The site's only cysteine sits on a strand, right beside an arginine and close to a helix rich in charged side chains. It belongs to a MarR family winged helix-turn-helix transcriptional regulator from Eubacteriales, possibly shown here as just one domain. The binder is a nanobody, a single antibody domain that reaches its target mainly through three loops, CDR1 to CDR3. Nothing here has been measured: the structures, and every effect on binding, are computational predictions.

Target sequence: MYNLTHTQFVILAVIEELTEQKICVTQKKISDFSMIDVMTISSTVRLLEKKELICRLPSKTDTRANSLSNTKVGKETLSKAVKTVDKIDAEFFFENKQKNTDFQKDLLRLIRKNKEI

Starting nanobody: QVKLEESGGGLVQAGGSLRLSCAASERASSIYYMAWFRQAPGAEREFVAVISGKGGYTYYADSVKGRFTISRDNAKVTVYLQMNNLKREDTAVYFCAVDLDGGGDIYDGRDAYWGQGTQVTVSS

Folding the sequences together gives this model.
Amino acid sequence: MYNLTHTQFVILAVIEELTEQKICVTQKKISDFSMIDVMTISSTVRLLEKKELICRLPSKTDTRANSLSNTKVGKETLSKAVKTVDKIDAEFFFENKQKNTDFQKDLLRLIRKNKEI
Amino acid sequence: QVKLEESGGGLVQAGGSLRLSCAASERASSIYYMAWFRQAPGAEREFVAVISGKGGYTYYADSVKGRFTISRDNAKVTVYLQMNNLKREDTAVYFCAVDLDGGGDIYDGRDAYWGQGTQVTVSS
């Protein structure tokens, strides 16, 4: 594993998705999209920032808002992690298919999108 | 107890170059970002460039992009600003800033620690 926790993986994936949609990426938007509480997002973002997997950008619309972006290394780490999930998806989804339905939908959508990378 | 010391300013003709340096007293592992700002007489302090604590990320104000390069020394907690093709509008006091908290906005200097500044004067 690329030393990513589940929460770290989800945050990188959500940042990438919101960036693709050309949405200004704030911690609140990551929290809303991922359904992870704001306090967990805040602490995890600080860890990812320290690892330089994400960075802050100037906000164009709100000078008080933090705009987040995946760095080059962050994008590479996410891409490798998505490919690892693909290799074990059948085994994992068969074992846990009845749980985390919203998580499974979001993960499948991200996997399909990132396979085109 | 963060201490920042800028150096390398001076008088230079338009089109010339200068290299600023800023030494920080903190350990590299404590730093989220190091940045340069500048303030012309009668103006508000403005963002110039930023580099992440490990050096993997840089970002520049549009007014200096392509002319200025921010970098850091891996062995020291020192940030540099190489300023090429200097223009009269680059005349300002240049300030080093450091973000230790990660919760602030380094682009407007909120919650940053500041040096005392070094003067850069670009003559015609």

Numbers simply count along each chain, so the nanobody's do not follow an antibody scheme. The cysteine is the target's Cys55. In the starting model, CDR1 meets Glu49 and Lys50 on the target's helix, CDR2 covers Glu52 and the strand from Cys55 to Pro58, and CDR3 reaches Arg46 and the same strand. Each round tests mutations on the incumbent, the best design so far.

## Round 1: Tyr32His and Asp101Gly

In CDR1, the binder's Tyr32 packs against the target's Glu49 and Lys50. In CDR3, Asp101 makes a hydrogen bond to Arg46 through its backbone. With Tyr32His and Asp101Gly, the predicted affinity of the binder for the target falls steeply, and the incumbent stays. The model finds no reliable placement for the variant, so its new contacts can't be read. Losing a negative charge near Arg46 may contribute, but the two mutations are not separated.

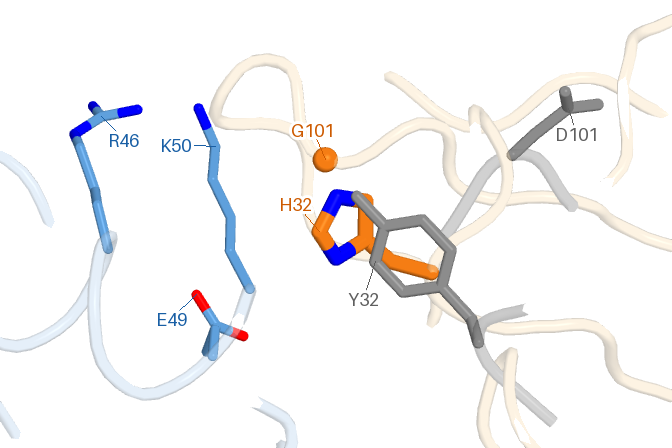
Tyr32His and Asp101Gly near the target's Arg46, Glu49 and Lys50, with the old side chains in gray, the new ones in orange and the target's residues in blue. Here and below, any dashes link polar atoms that lie close in one sampled model; the description keeps to bonds found in a majority of the models.

## Round 2: Lys54Gly, Gly56Asp and Tyr107Phe

Two CDR2 residues, Lys54 and Gly56, each hold the target's Glu52 with a backbone hydrogen bond, and Lys54 also packs on it. In CDR3, the Tyr107 side chain hydrogen-bonds to the backbone of Arg56 and packs on Arg56, Leu57 and Pro58. What this triple variant does to predicted binding, relative to the incumbent, is reduce it. The design isn't carried forward, and its pose is too uncertain to interpret. Phenylalanine keeps the ring but lacks the hydroxyl needed for Tyr107's hydrogen bond, a plausible part of the loss.

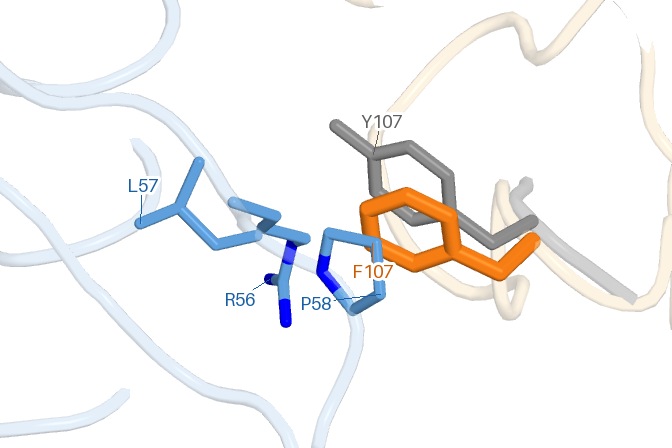
Tyr107Phe, laid onto the earlier design's pose, beside the target's Arg56, Leu57 and Pro58.

## Round 3: Asp105Thr and Tyr107Ser

Tyr107 changes again, this time to a small residue. Its CDR3 neighbor Asp105 makes only glancing contact with the target's Thr63 and Ala65. In the Asp105Thr and Tyr107Ser mutant, predicted target binding is diminished, so the incumbent remains. Again no dependable pose emerges. Serine keeps a hydroxyl but has no ring to cover Leu57 and Pro58, which may matter here, though Asp105Thr could share the blame.

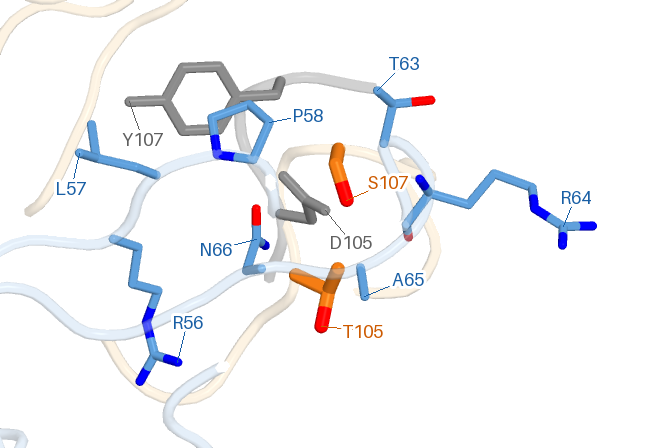
Asp105Thr and Tyr107Ser near the target's strand residues Arg56 to Pro58 and loop residues Thr63 to Asn66.

## Round 4: Asp108Arg

Asp108, also in CDR3, just grazes the target's Thr63. With Asp108Arg, predicted binding comes out far stronger than for the incumbent, and the mutant takes its place. The Arg108 side chain hydrogen-bonds to the backbone of Thr63 and Ala65 and to Asn66, and it packs on Arg64. In CDR1, Ser30 gains a backbone hydrogen bond to Lys50, and Tyr32's side chain gains one to the backbone of Arg46. The likely reason is reach: a long, polar side chain can make several hydrogen bonds where the short aspartate made none.

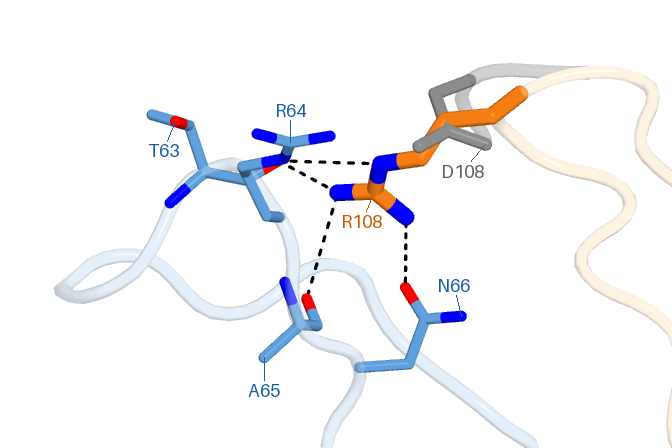
Asp108Arg beside the target's Thr63, Arg64, Ala65 and Asn66.

## Round 5: Tyr32Val and Tyr33Asp

Both mutations fall in CDR1. Tyr32 now bonds to the backbone of Arg46 and packs on Glu49 and Lys50. Tyr33 hydrogen-bonds to Glu49, packs on it, and also bonds to the backbone of Arg56. With Tyr32Val and Tyr33Asp, the overall complex is predicted to be much more loosely bound, and the incumbent holds. The variant has no trustworthy pose. An aspartate facing Glu49 would set two negative charges against each other, a likely contributor.

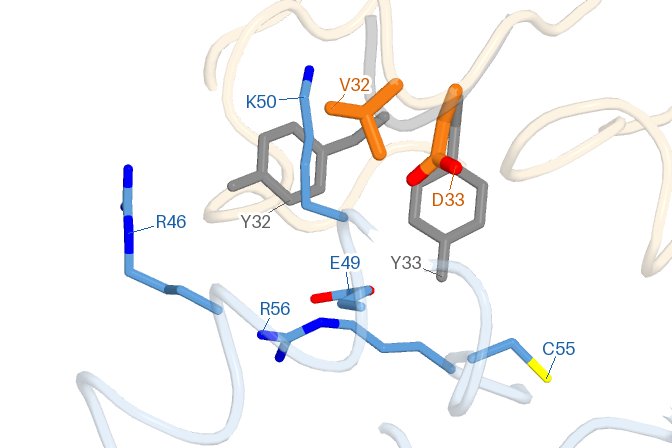
Tyr32Val and Tyr33Asp, laid onto the earlier design's pose, near the target's Arg46, Glu49, Lys50, Cys55 and Arg56.

## Round 6: Gly55Tyr and Asp105Ser

CDR2's Gly55 lightly brushes the target's Glu52, while Asp105 now hydrogen-bonds to Asn66. With Gly55Tyr and Asp105Ser, the predicted affinity of the binder for the target drops sharply, and the incumbent is kept. No clear pose is available. A bulky tyrosine may not fit where glycine sat, but the loss of Asp105 is tested at the same time.

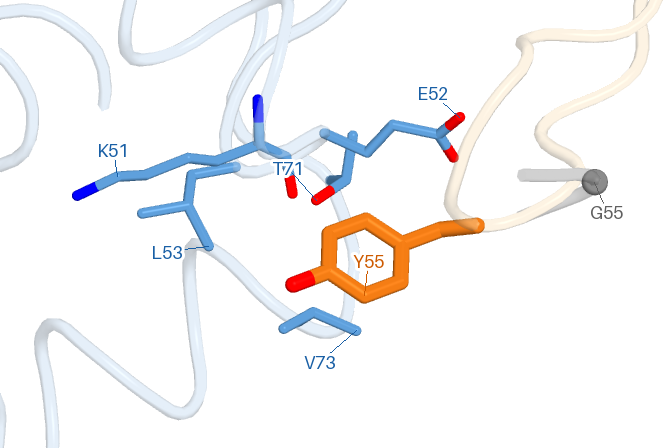
Gly55Tyr, laid onto the earlier design's pose, near the target's Lys51, Glu52, Leu53, Thr71 and Val73.

## Round 7: Lys54Gly and Leu100Val

Lys54 holds Glu52 by its backbone and packs on it; Leu100, in CDR3, has no steady contact with the target. What the Lys54Gly and Leu100Val variant does to predicted binding, relative to the incumbent, is essentially nothing, so it isn't adopted. Gly54 keeps the backbone bond to Glu52, which needs no side chain. That probably softens the loss of Lys54's packing, of Ser52's packing on Glu52, and of Ser30's bond to Lys50.

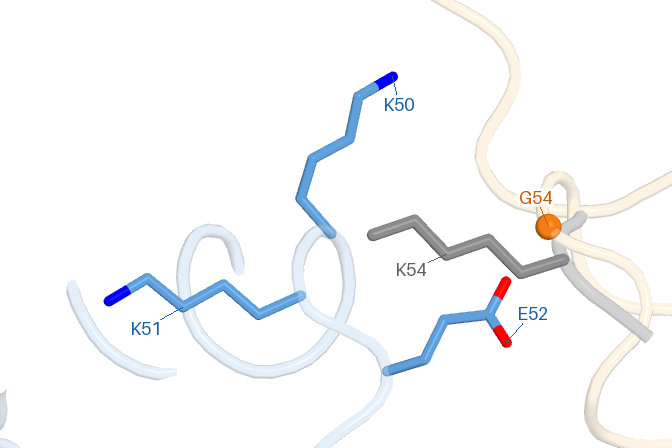
Lys54Gly near the target's Lys50, Lys51 and Glu52.

## Round 8: Ser29Gly

Ser29, in CDR1, meets the target's Lys50 through a backbone hydrogen bond. In the Ser29Gly mutant, predicted target binding is preserved, and the incumbent stays. Gly29 makes the same backbone bond, so the serine side chain appears to add little.

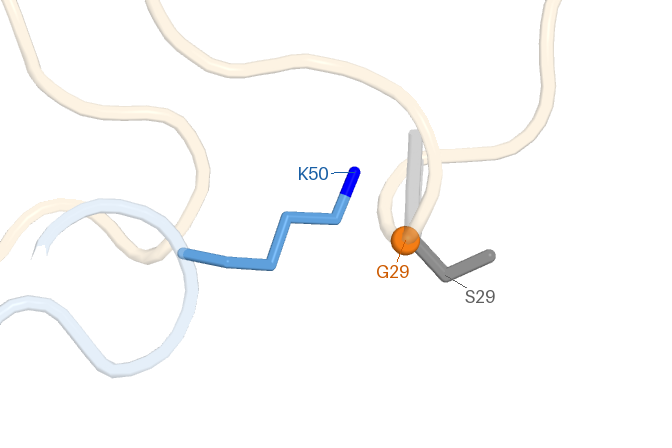
Ser29Gly beside the target's Lys50.

## Round 9: Tyr32Thr, Gly56Ala and Gly102Leu

Tyr32 keeps its contacts with Arg46, Glu49 and Lys50, Gly56 bonds to Glu52 through its backbone, and Gly102 in CDR3 skims Arg46 and Glu49. With all three mutations, predicted binding comes out about equal to the incumbent's, which remains. Thr32 loses steady contact, but Leu102 packs on Arg46, Glu49 and Lys50, Ala56 adds packing on Glu52, and Asp101 forms a salt bridge with Lys50. Backbone bonds from Ser29 and Ser30 to Lys50 disappear, as does Tyr57's bond to the backbone of Arg56. Gains and losses seem to cancel.

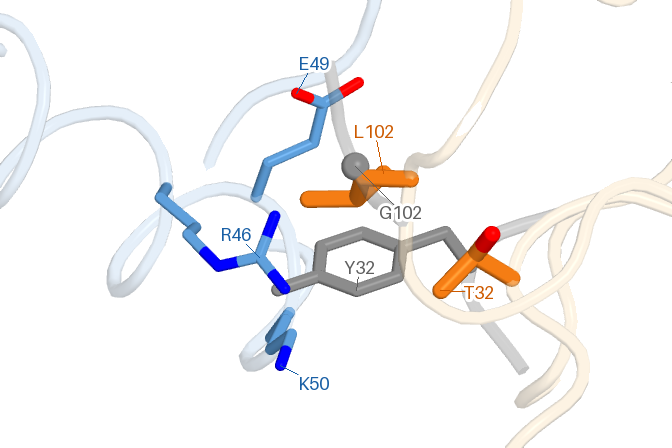
Tyr32Thr and Gly102Leu near the target's Arg46, Glu49 and Lys50.

## Round 10: Tyr33Gln, Ser52Phe and Tyr107Gly

These mutations touch all three loops. Tyr33 contacts Glu49 and the backbone of Arg56, Ser52 bonds to and packs on Glu52, and Tyr107 covers Arg56, Leu57 and Pro58. With the three together, the overall complex is predicted to be far more loosely bound, and the incumbent survives. The pose is unreliable. Removing two aromatic side chains probably costs contact area, though no single mutation can be blamed.

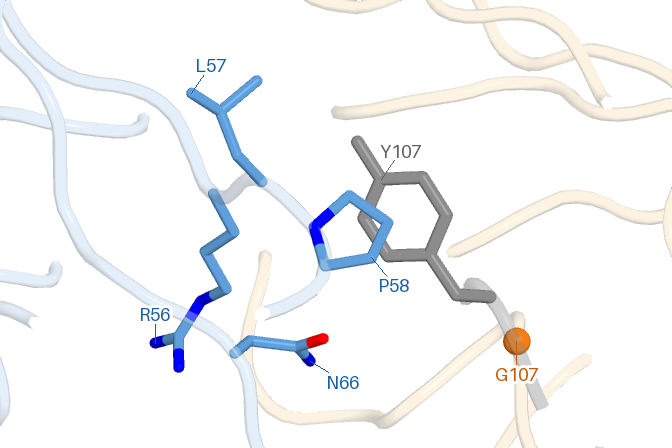
Tyr107Gly, laid onto the earlier design's pose, beside the target's Arg56, Leu57, Pro58 and Asn66.

## Round 11: Ser30Asp and Ala112Val

Ser30 holds Lys50 by a backbone hydrogen bond, and Ala112, in CDR3, has no steady contact. With Ser30Asp and Ala112Val, the predicted affinity of the binder for the target rises, and this design becomes the incumbent. Asp30 keeps the backbone bond and adds a salt bridge to Lys50, while Gly104 gains a backbone bond to Arg56. Val112 still touches nothing steadily. Opposite charges meeting at Lys50 are the likeliest reason, though the pair was not split.

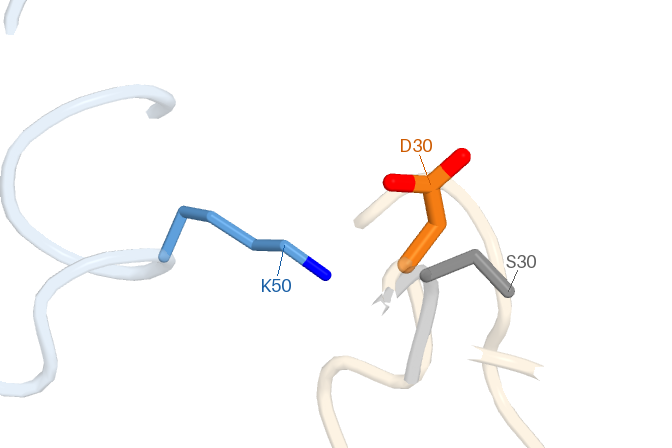
Ser30Asp beside the target's Lys50.

## Round 12: Tyr57Thr and Gly103Gln

The binder's Tyr57, in CDR2, packs on the target's Cys55 and Leu57 and hydrogen-bonds to the backbone of Arg56. Gly103, in CDR3, skims Arg46. What the Tyr57Thr and Gly103Gln variant does to predicted binding, relative to the incumbent, is improve it, so it is carried forward. Yet Thr57 packs only on Cys55, and Gln103 still just skims Arg46. Tyr107 picks up packing on Asn66, but the contacts don't really explain the gain.

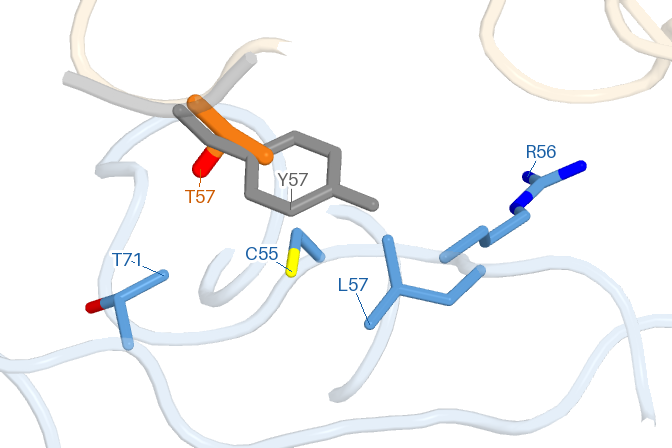
Tyr57Thr near the target's Cys55, Arg56, Leu57 and Thr71.

## Round 13: Asp101Ala and Gly102Lys

Asp101 brushes Arg46, and Gly102 makes a backbone hydrogen bond to Arg56. In the Asp101Ala and Gly102Lys mutant, predicted target binding is greatly diminished, and the incumbent stays. No firm pose results. The pair removes a negative charge and adds a positive one near two target arginines, so repulsion is a reasonable suspect.

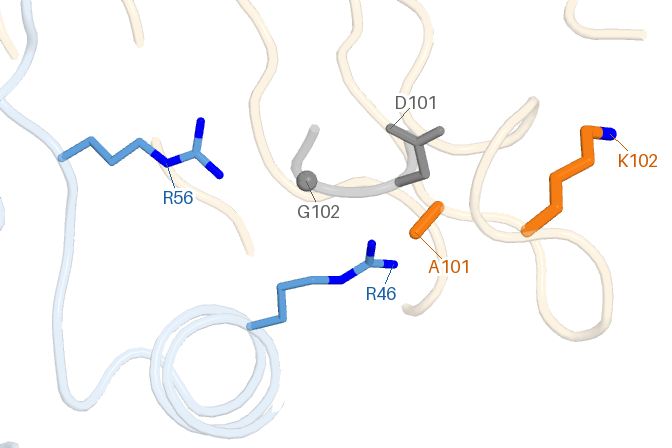
Asp101Ala and Gly102Lys, laid onto the earlier design's pose, near the target's Arg46 and Arg56.

## Round 14: Ser52Tyr

Ser52, in CDR2, hydrogen-bonds to Glu52. With Ser52Tyr, predicted binding comes out weaker than for the incumbent, which is retained. Tyr52 bonds to the backbone of Glu49 and Ile54 and packs on Glu49, Glu52, Ile54, Cys55 and Thr71. However, Gly53 and Gly56 lose their backbone bonds to Glu52, and Tyr32 loses its bond to the backbone of Arg46. The larger side chain probably gains its contacts at its neighbors' expense.

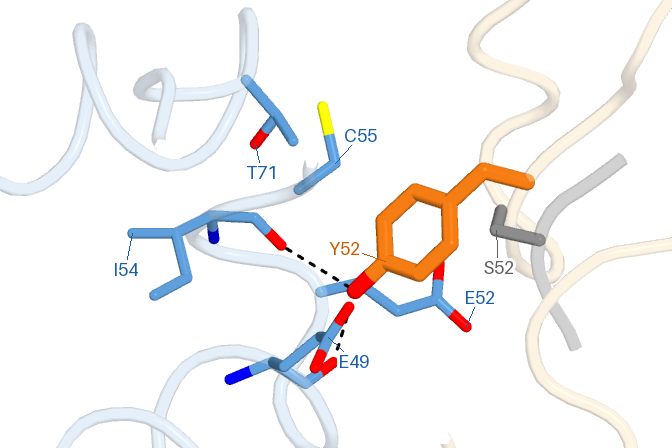
Ser52Tyr near the target's Glu49, Glu52, Ile54, Cys55 and Thr71.

## Round 15: Ser29Gly, Gly53His and Gly56Glu

Ser29 now has no steady contact, while Gly53 and Gly56 each bond to Glu52 through the backbone. With these three mutations, the overall complex is predicted to be more tightly bound, and the variant becomes the incumbent. His53 and Glu56 keep those backbone bonds, Glu56 also packs on Glu52 and Val73, and Asp30 adds packing on Lys50. Gly102's bond to Arg56 and Tyr107's packing on Asn66 are lost. Extra contact from larger side chains may help, although Glu56 beside Glu52 brings like charges together.

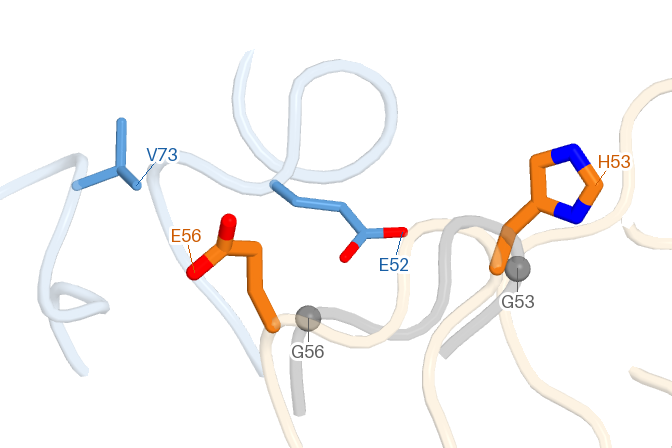
Gly53His and Gly56Glu near the target's Glu52 and Val73.

## The final design

The last incumbent is the best design overall, with predicted binding far stronger than the starting nanobody's. It carries Ser29Gly, Ser30Asp, Gly53His, Gly56Glu, Tyr57Thr, Gly103Gln, Asp108Arg and Ala112Val.

Final nanobody: QVKLEESGGGLVQAGGSLRLSCAASERAGDIYYMAWFRQAPGAEREFVAVISHKGETTYYADSVKGRFTISRDNAKVTVYLQMNNLKREDTAVYFCAVDLDGQGDIYRGRDVYWGQGTQVTVSS

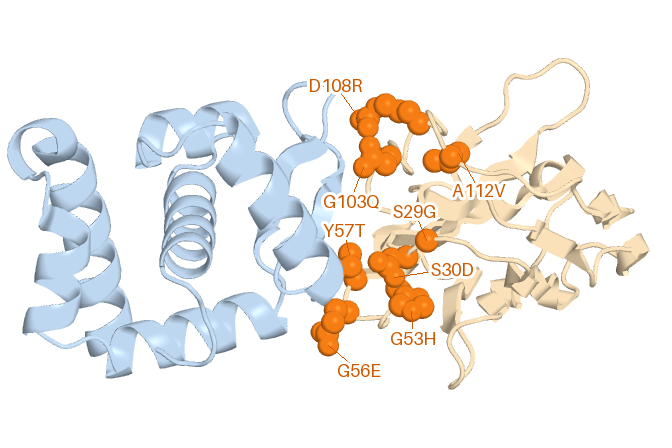
The whole final complex, with the target in pale blue, the binder in pale orange and the side chains that differ from the start as orange spheres.

## What this target wants from a binder

The predictions favor a long, hydrogen-bonding side chain at position 108, where arginine reaches the target's Thr63 to Asn66 loop. This is the clearest lesson, because Asp108Arg was tested alone. At position 30, a negative charge suits Lys50, though Ala112Val came with it.

Tyrosine looks best kept at 107, where it covers Arg56 to Pro58, and at 33, where it meets Glu49. Every replacement tried there lowered predicted binding, but always alongside other mutations. Position 32 is more forgiving, since threonine was tolerated in one combination.

Around Glu52, backbone hydrogen bonds from CDR2 carry much of the contact. Position 54 tolerates glycine, and position 56 accepts alanine or glutamate in the right company. Position 52 favors a small serine over tyrosine.

The predictions advise against adding positive charge at 102, near Arg46 and Arg56, and against giving up Asp101 or Asp105, though none of these was tested alone. A negative charge at 33, facing Glu49, also looks unwise, as does bulk at 55, with the same caution.